Editing a nanobody against an Actinomadura pyridoxamine 5'-phosphate oxidase family protein

Target: MNDETGTRNLSRAECMALLNSETIGRVVFTDQALPAVTPVRFTVDGGDLVVRAPAAERLGAAVRGTVVAFQADRFGTAGLTGWTITVVGHARAVRSPGERVRVALGPSAPGTEYFRISCERFSGHRVDDAAAV

Starting nanobody, numbered sequentially along its chain: QVQLQESGGGLVQPGGSLRLSCAASGRTFGVIGMSWFRQAPGKEREFVAVATWKNGNTFYADSVQGRFTVSRDDAKNTVYLQMNSLKPEDTAVYYCAILIRTPSGDDPRYWGQGTQVTVSS

Predicted complex (target, then binder):
């Protein structure tokens, strides 16, 4: 369909499957009327994303109940092929993540904050060299 | 480097069932997931279902949720698609695809040849 760009749109399910293979992404949010980006460890849980950030980041104060974006990607070493996925949704604090989520996110320091992002909108695509299809 | 062998397609009446299988051979290390797509005449290829390798999560297109089940054989890089309650709109060529993590890090996807599924009374 859109072979001229080397780009393929990813369905919601394909986005979730690719995110399931990753552990690091970034949250994009508004902090005092300015855009901010914070790297986070994350996992897919029940169709949502659960993210973990150090308390020293201003993420918790900035994102309670607000709309955020989450982004993850993977590109090959030449940077020409790969994929990128953006999720938009509401972020809510998680007081006590379940055992599966805690195991998936790994050990954490005291004061670590967890947030659940509802996956309300997906935007994802593959960037493919035409010869690689 | 990787070959996909699909099987199990055929003709079935509405309400019937079919089970497709797809086995990967060749370079099968690093599998992220194996998926099914389909292409009906005159339409674009569309995603159907995926079984992921890391933790066994499965994901489905809305049009098949609850009717189709994807499963995998962990030892053999093989995925199955159990199709129940088939409808005429499920008629399509069904393609297997495999997503592999390579040292280059770009997660290439490889395709099978397809198997025809026809649902008609």
């Amino acid at each position: 369909m859109n072979d001229e760009t080397g780009t393929r749109n990813l369905s919601r399910a394909e986005c979730m499957a690719l995110l399931n293979s990753e552990t690091i992404g970034r949250v994009v949010f508004t902090d005092q009327a300015l855009p901010a980006v914070t790297p986070v460890r994350f996992t897919v849980d029940g169709g949502d994303l659960v993210v973990r950030a150090p308390a020293a980041e201003r993420l918790g104060a900035a994102v309670r109940g607000t709309v955020v974006a989450f982004q993850a990607d993977r590109f090959g070493t030449a940077g020409l092929t790969g994929w990128t996925i953006t999720v938009v949704g509401h972020a809510r604090a998680v007081r006590s993540p379940g055992e599966r989520v805690r195991v998936a996110l790994g050990p954490s320091a005291p004061g670590t904050e967890y947030f659940r992002i509802s996956c309300e909108r997906f935007s994802g695509h593959r960037v493919d060299d035409a010869a690689a299809v | 480097q990787v070959q996909l062998q699909e099987s199990g397609g055929g003709l079935v009446q509405p309400g019937g069932s079919l089970r497709l299988s797809c086995a990967a051979s060749g370079r099968t290390f690093g599998v992220i997931g194996m998926s099914w797509f389909r292409q009906a005449p005159g339409k674009e290829r569309e995603f159907v279902a995926v079984a992921t390798w890391k933790n066994g999560n499965t994901f489905y297109a809305d049009s098949v949720q609850g009717r189709f089940t994807v499963s995998r054989d962990d030892a053999k890089n093989t995925v199955y698609l159990q199709m129940n309650s088939l409808k005429p709109e499920d008629t399509a060529v069904y393609y297997c695809a495999i997503l592999i993590r390579t040292p280059s890090g770009d997660d290439p996807r490889y395709w099978g040849q397809g198997t025809q599924v026809t649902v008609s009374s």

All structures and effects here come from comparing computed models of the complex, and none is measured.

1. Problem: In the binder's CDR3, Asp106 touches target Gly76 and hydrogen-bonds to Thr81, while Pro108 grazes target Arg126. Characterise the effect of D106Y+P108Y on binding. Solution: Favourable: predicted binding improves, and this becomes the reference. The binder shifts, with Tyr106 against target Leu10, Leu18, Trp83 and Arg126, and Tyr108 hydrogen-bonded to target Glu14. Burying an aromatic ring may outweigh the packing lost at target Glu14, Ala17 and Leu18, though neither edit is isolated.

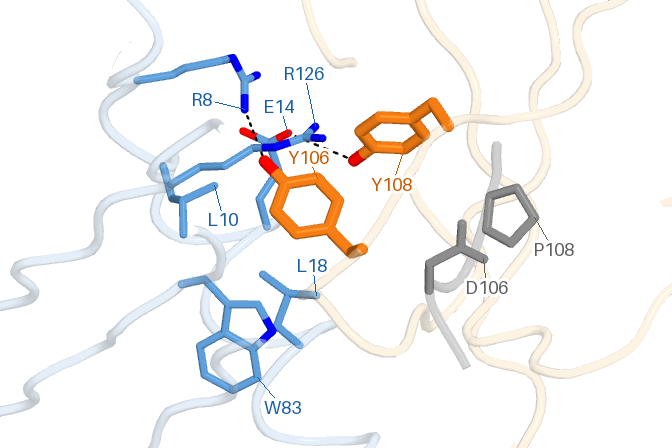
D106Y+P108Y near target Glu14, Leu18, Trp83 and Arg126, with old side chains gray, new ones orange and target residues blue. Only one of the repeated predictions is pictured each time, with dashes for its possible hydrogen bonds; the text counts only contacts that most of the models share.

2. Problem: Gly33 in CDR1 and Arg109 in CDR3 have no stable target contacts. Before I order G33N+R109E, does it hurt binding? Solution: No, it is predicted to help, and becomes the reference. The binder moves again, Asn33 brushes the target's helix, and Glu109 forms salt bridges with target Arg8 and Arg126. An acid plausibly suits these arginines better than another positive charge, despite nearby target Asp128; Asn33 may contribute too.

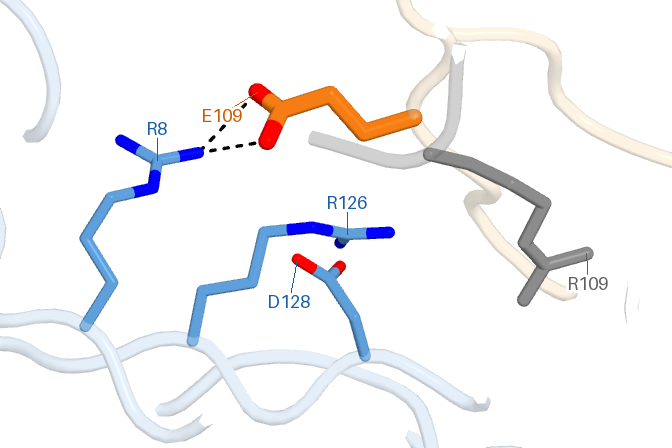
R109E beside target Arg8, Arg126 and Asp128.

3. Problem: Tyr106 now rests on target Phe75 and Gly76, and neighbouring Asp107 hydrogen-bonds to target Trp83 and Arg126. Tell me if Y106L+D107Y compromises binding. Solution: Yes, severely in the model. Leu106 keeps only target Gly76, while Tyr107 lies against target Arg74 and Trp83 and bonds to Glu22. Its bulk may disturb the loop, since binder Arg101 stops packing against target Arg74.

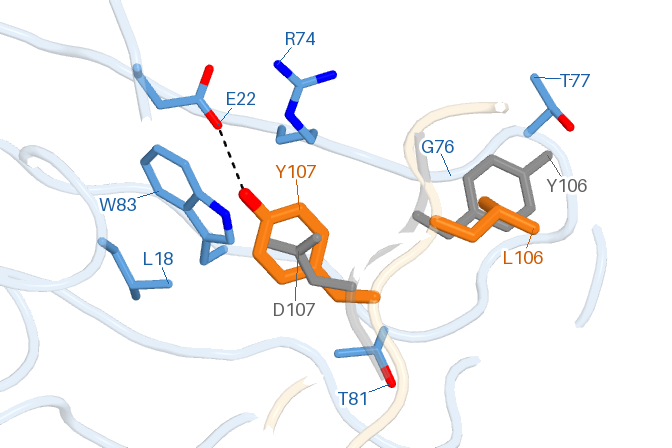
Y106L+D107Y near target Glu22, Arg74, Gly76 and Trp83.

4. Problem: Phe59 in CDR2 covers target Ala13, Met16, Ala17 and Asn20, and Gly105 in CDR3 makes a backbone hydrogen bond to target Arg74. Tell me plainly whether F59G+G105P helps or harms. Solution: It harms predicted binding greatly, leaving no reliable placement for the binder. Glycine removes the ring covering the helix, and proline restricts the backbone and lacks an amide hydrogen; either could be responsible.

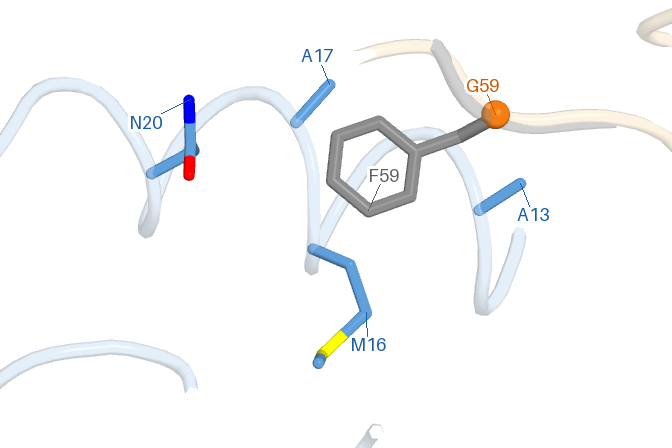
F59G overlaid on the earlier pose, beside target Ala13, Met16, Ala17 and Asn20.

5. Problem: Tyr106 contacts target Phe75 and Gly76, and Tyr108 leans on target Thr81. What happens to binding in the Y106L+Y108S variant? Solution: It likely drops sharply. The binder shifts, Leu106 loses target Phe75, and Ser108 finds no lasting partner. Removing both rings probably leaves CDR3 poorly supported.

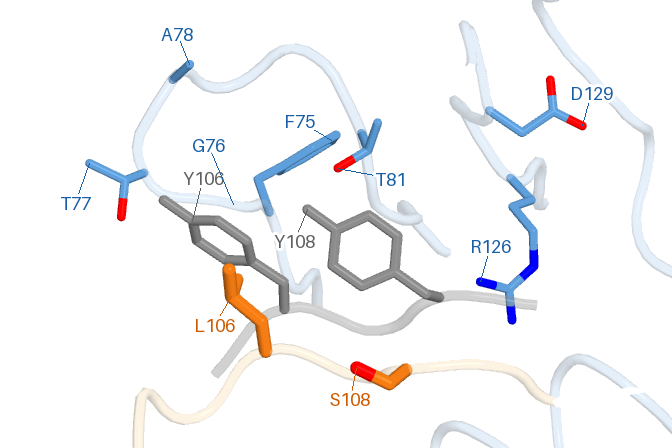
Y106L+Y108S near target Phe75, Gly76 and Thr81.

6. Problem: Asn33 skims target Ala17, Leu18 and Ser21, and Leu99 in CDR3 skims target Leu18 and Arg126. How does N33Y+L99D stack up against the reference? Solution: Far behind in predicted binding. Tyr33 packs against target Leu18, and both new residues engage target Arg126, which loses its bond to binder Asp107's backbone. Burying a charge beside a leucine may cost more than Asp99's salt bridge repays.

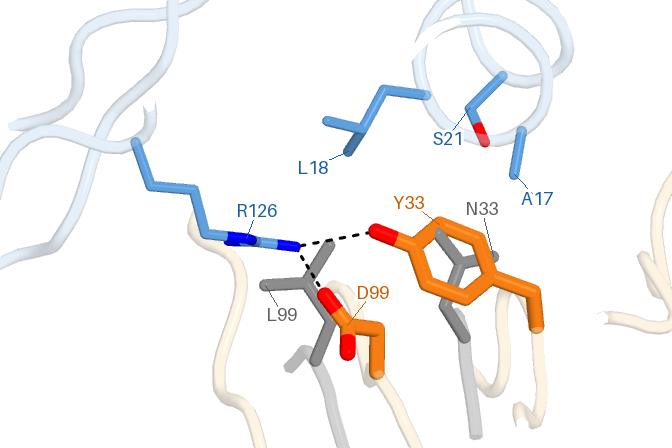
N33Y+L99D near target Ala17, Leu18, Ser21 and Arg126.

7. Problem: Phe59 lies along the target's helix, and Tyr106 on target Phe75 and Gly76. Characterise the effect of F59L+Y106M. Solution: Strongly unfavourable in the model, which cannot settle on a bound arrangement. Both replacements are hydrophobic, so ring shape may matter at one or both sites.

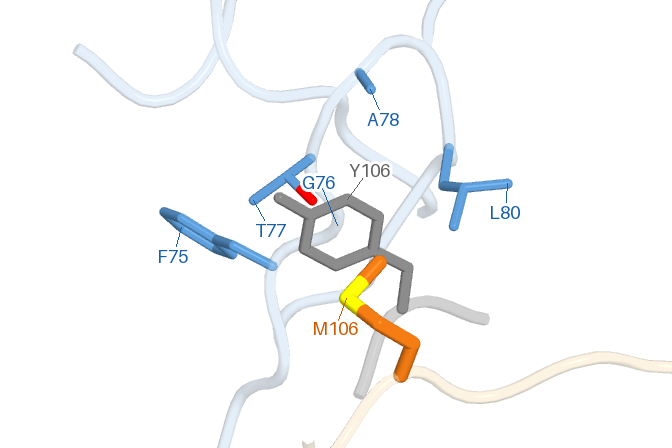
Y106M beside target Phe75, Gly76 and Thr77.

8. Problem: Trp53 in CDR2 just reaches target Ser21, and Tyr106 sits against target Phe75 and Gly76. Before I order W53K+Y106H, does it hurt binding? Solution: No, predicted binding improves, making this the reference. Lys53 holds no steady contact, while His106 packs against target Gly76 and Thr77 and hydrogen-bonds to Thr77's backbone and side chain. A compact polar ring seems to suit this loop, although Lys53's share is unknown.

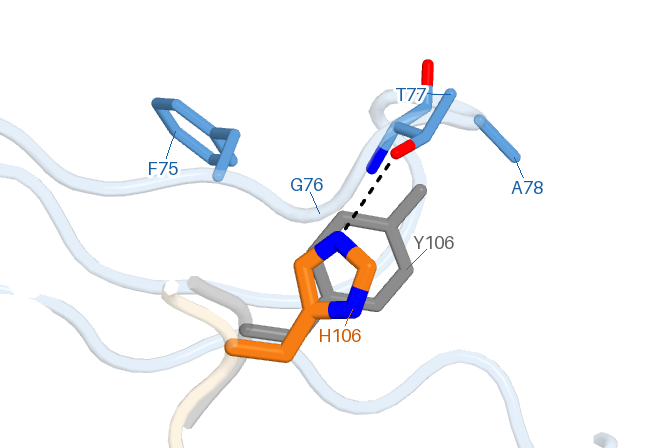
Y106H beside target Phe75, Gly76 and Thr77.

9. Problem: Asn57 in CDR2 hydrogen-bonds to target Asn20. Arg101 in CDR3 bonds to target Ser21's backbone, pairs with Glu22 and lies against Arg74. Tell me if N57D+R101S compromises binding. Solution: Yes, predicted binding is badly compromised. Asp57 keeps its bond, but Ser101 only grazes target Arg74, and binder Lys54, Gly105 and His106 each lose a hydrogen bond. Serine is probably too short to replace arginine's network.

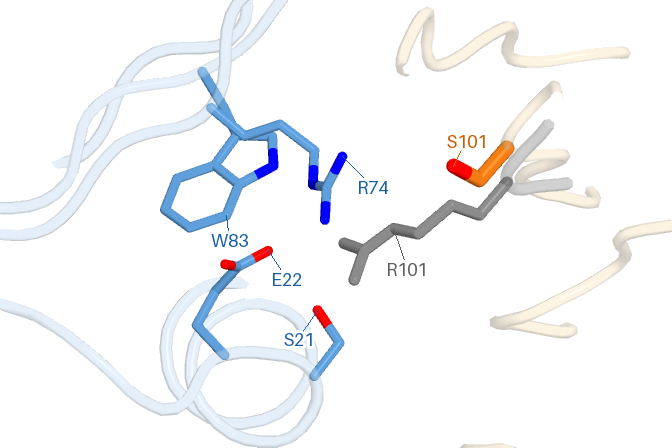
R101S near target Ser21, Glu22 and Arg74.

10. Problem: Thr52 in CDR2 touches target Ala17 and hydrogen-bonds to Asn20, and Gly105's backbone binds target Arg74. Tell me plainly whether T52V+G105R helps or harms. Solution: It harms predicted binding. Val52 still packs but lacks the bonding hydroxyl. Arg105 keeps the backbone bond yet brings positive charge beside target Arg74, and binder His106 loses its bonds to target Thr77. Either edit could account for the decline.

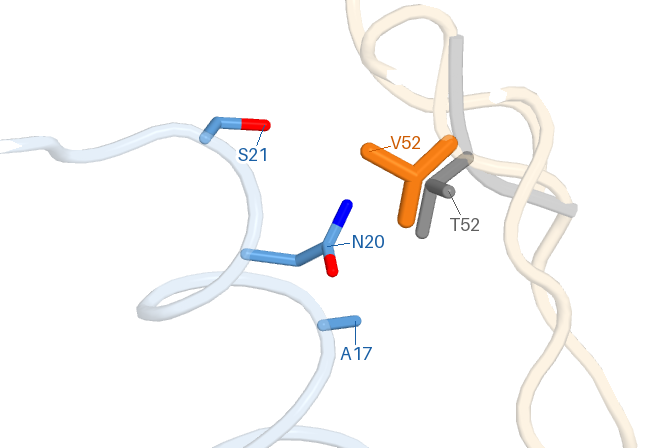
T52V beside target Ala17, Asn20 and Ser21.

11. Problem: Thr52 and Asn57 both hydrogen-bond to target Asn20. What happens to binding in the T52A+N57P variant? Solution: It likely falls steeply, and no dependable docking emerges. Neither new side chain can hydrogen-bond, and proline may also distort CDR2.

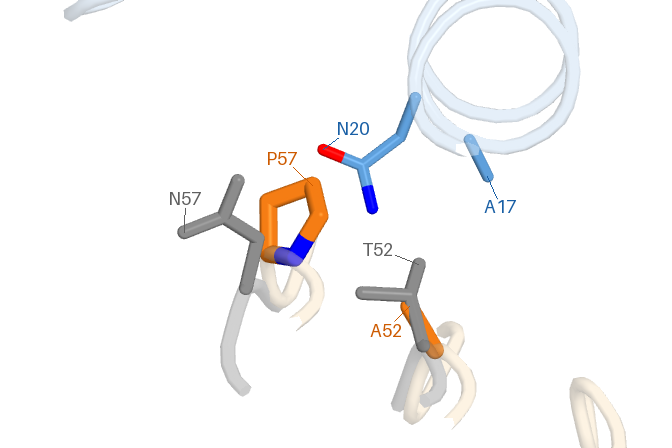
T52A+N57P overlaid on the earlier pose, beside target Ala17 and Asn20.

12. Problem: Ile32 in CDR1 lightly touches target Ser21, and Tyr108 now has no persistent target contact. How does I32L+Y108L stack up against the reference? Solution: Far behind in the prediction, with the binder's position uncertain. Such sparse contacts do not explain the loss; an effect on loop shape is possible.

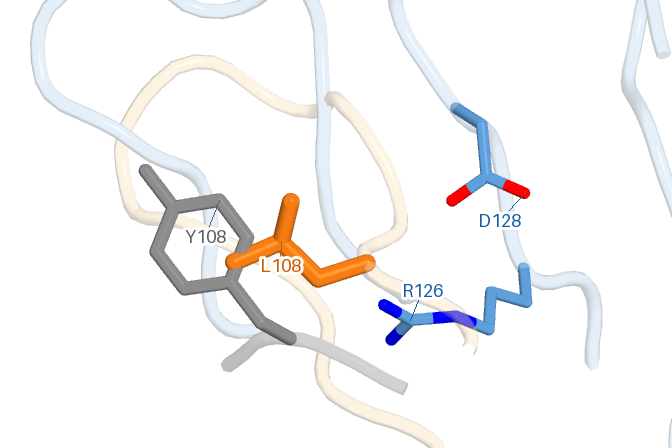
Y108L overlaid on the earlier pose, near target Arg126 and Asp128.

13. Problem: Ile32 grazes target Ser21, while Arg101 engages target Ser21, Glu22 and Arg74. Characterise the effect of I32L+R101M. Solution: Unfavourable: modelled binding suffers. Leu32 has no stable contact, and Met101 retains only the packing against target Arg74. Methionine apparently mimics arginine's hydrocarbon stem but cannot supply its polar bonds.

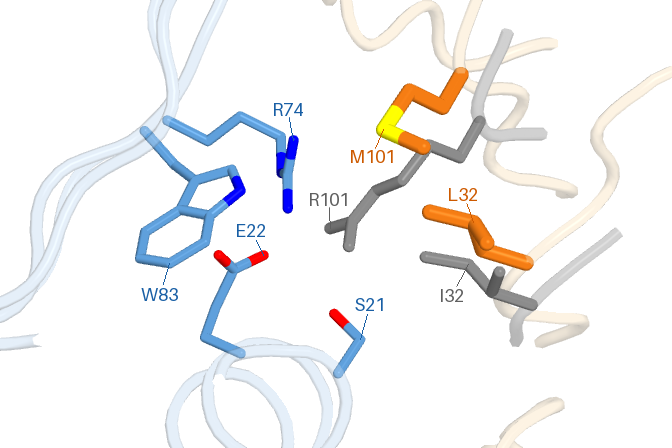
I32L+R101M near target Ser21, Glu22 and Arg74.

14. Problem: His106 contacts target Gly76 and bonds to Thr77, while Tyr108 has no regular partner. Before I order H106D+Y108P, does it hurt binding? Solution: No, it is predicted to be essentially neutral, and the reference stays. Both restored starting residues touch the target only lightly, but binder Ser104 gains a backbone bond with target Thr77. That may compensate, so rings at 106 and 108 appear dispensable in this combination.

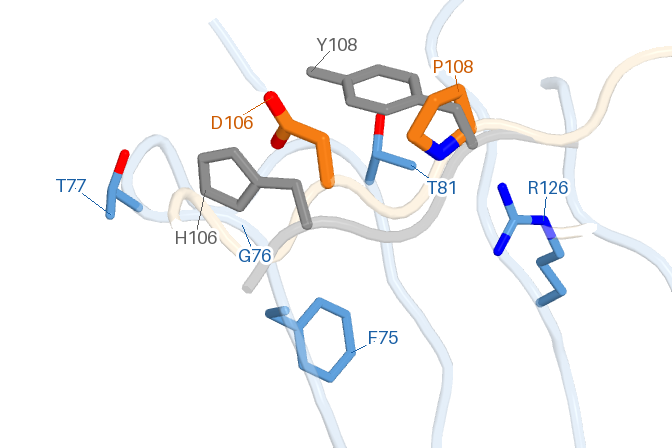
H106D+Y108P near target Gly76, Thr77, Thr81 and Arg126.

15. Problem: Ile32 sits at the edge of target Ser21, and Arg101 bridges to target Glu22 beside Arg74. Tell me if I32H+R101D compromises binding. Solution: Yes, according to the model. His32 brushes target Arg74 and Asp101 forms a salt bridge with it. This seemingly fails to repay the bonds lost to target Ser21 and Glu22, and those between binder His106 and target Thr77.

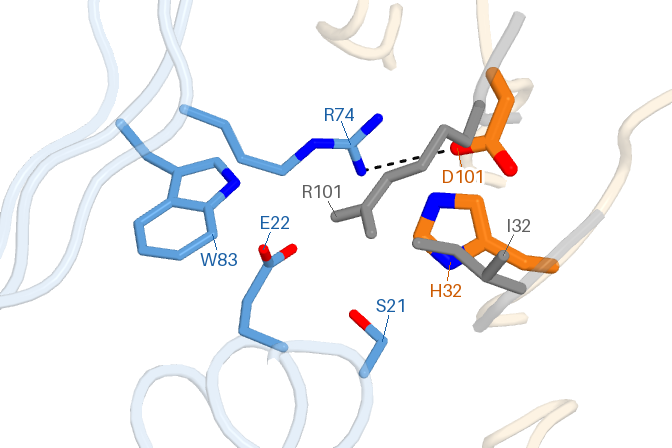
I32H+R101D near target Ser21, Glu22 and Arg74.

16. Problem: Asn33 skims the target's helix, and Glu109 pairs with target Arg8 and Arg126. Tell me plainly whether N33S+E109D helps or harms. Solution: It harms computed binding. Ser33 makes no steady contact, and Asp109 keeps only target Arg126. The shorter acid probably cannot reach both arginines.

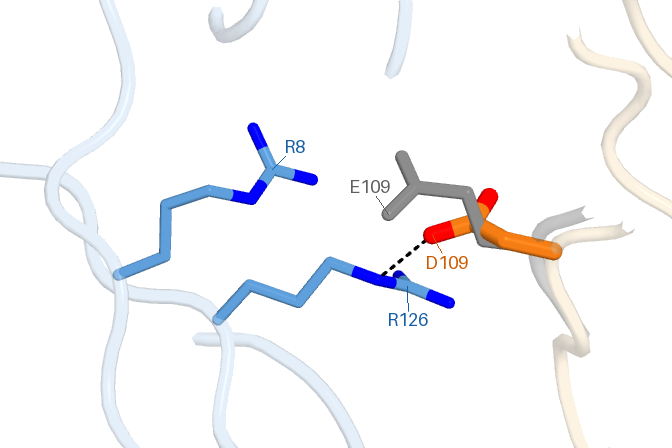
E109D beside target Arg8 and Arg126.

17. Problem: Val50 in CDR2 rests on target Ala17, and Asp107 hydrogen-bonds to target Trp83. What happens to binding in the V50I+D107E variant? Solution: It likely goes down. Both contacts survive, and Glu107 adds a salt bridge with target Arg74 but approaches Glu22. Repulsion there, or crowding by Ile50, may outweigh the gain.

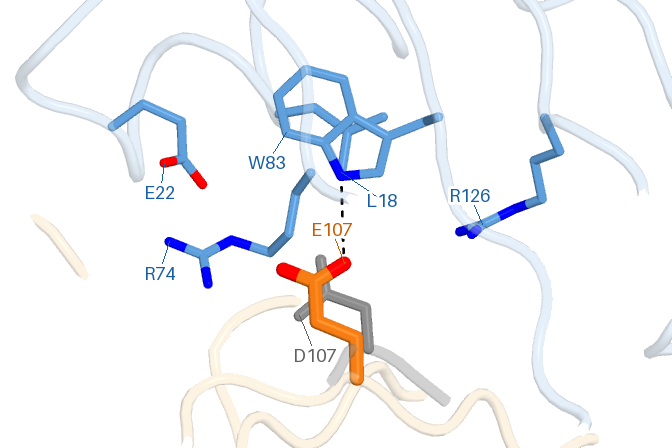
D107E near target Glu22, Arg74 and Trp83.

18. Problem: Asn33 and Val50 both meet target Ala17, the former only lightly. How does N33S+V50L stack up against the reference? Solution: Far behind in predicted binding, with no trustworthy placement. Ser33 was compatible with docking in step 16, so suspicion falls on leucine fitting poorly against the helix.

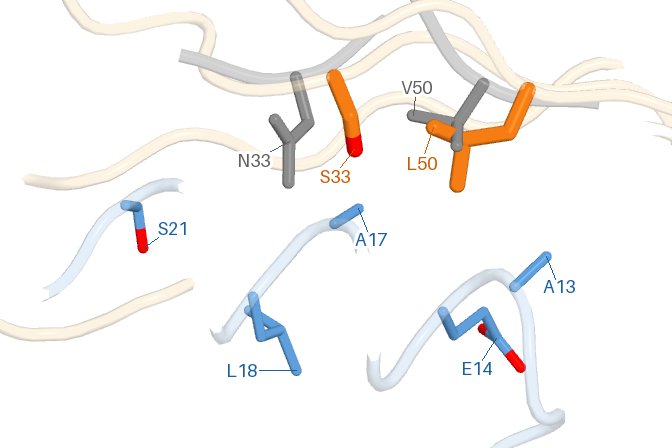
N33S+V50L near target Ala17, Leu18 and Ser21.

The best design is that of step 8, carrying G33N+W53K+D106H+P108Y+R109E. It has a confidently modelled interface and is predicted to bind far better than the start.

Final sequence: QVQLQESGGGLVQPGGSLRLSCAASGRTFGVINMSWFRQAPGKEREFVAVATKKNGNTFYADSVQGRFTVSRDDAKNTVYLQMNSLKPEDTAVYYCAILIRTPSGHDYEYWGQGTQVTVSS

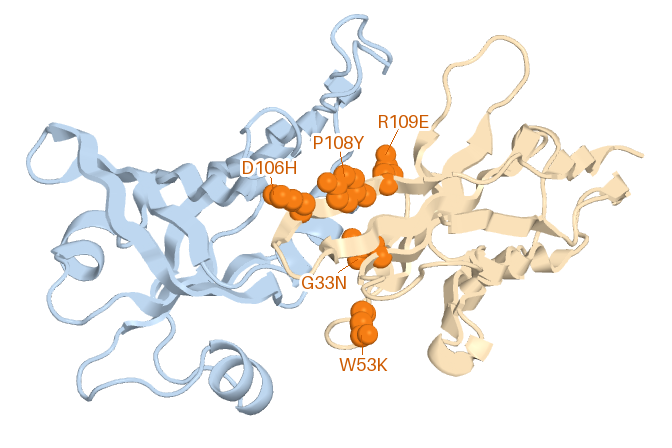
The final complex, with target pale blue, binder pale orange and side chains that differ from the start as orange spheres.

Because edits came in pairs, this target's preferences at single positions are inferences. The predictions favour covering its helix around Ala13, Glu14, Met16 and Ala17 with the binder's aromatic Phe37, Phe47 and Phe59 and compact Val50, while binder Thr52 and Asn57 offer hydrogen bonds to target Asn20.

In CDR3, they favour a long, positive Arg101 for target Ser21 and Glu22, a flexible Gly105 beside target Arg74, a short Asp107 for target Trp83, and an acid at 109 long enough to reach target Arg8 and Arg126. His106 suits target Thr77, though Asp106 with Pro108 does about as well.

They disfavour designs that remove the ring at binder position 59, enlarge 50 or 107, strip the polar groups from 52 or 101, put leucine or methionine at 106, or place proline at 57 or 105. An added salt bridge is no guarantee of better predicted binding, especially where existing hydrogen bonds are lost.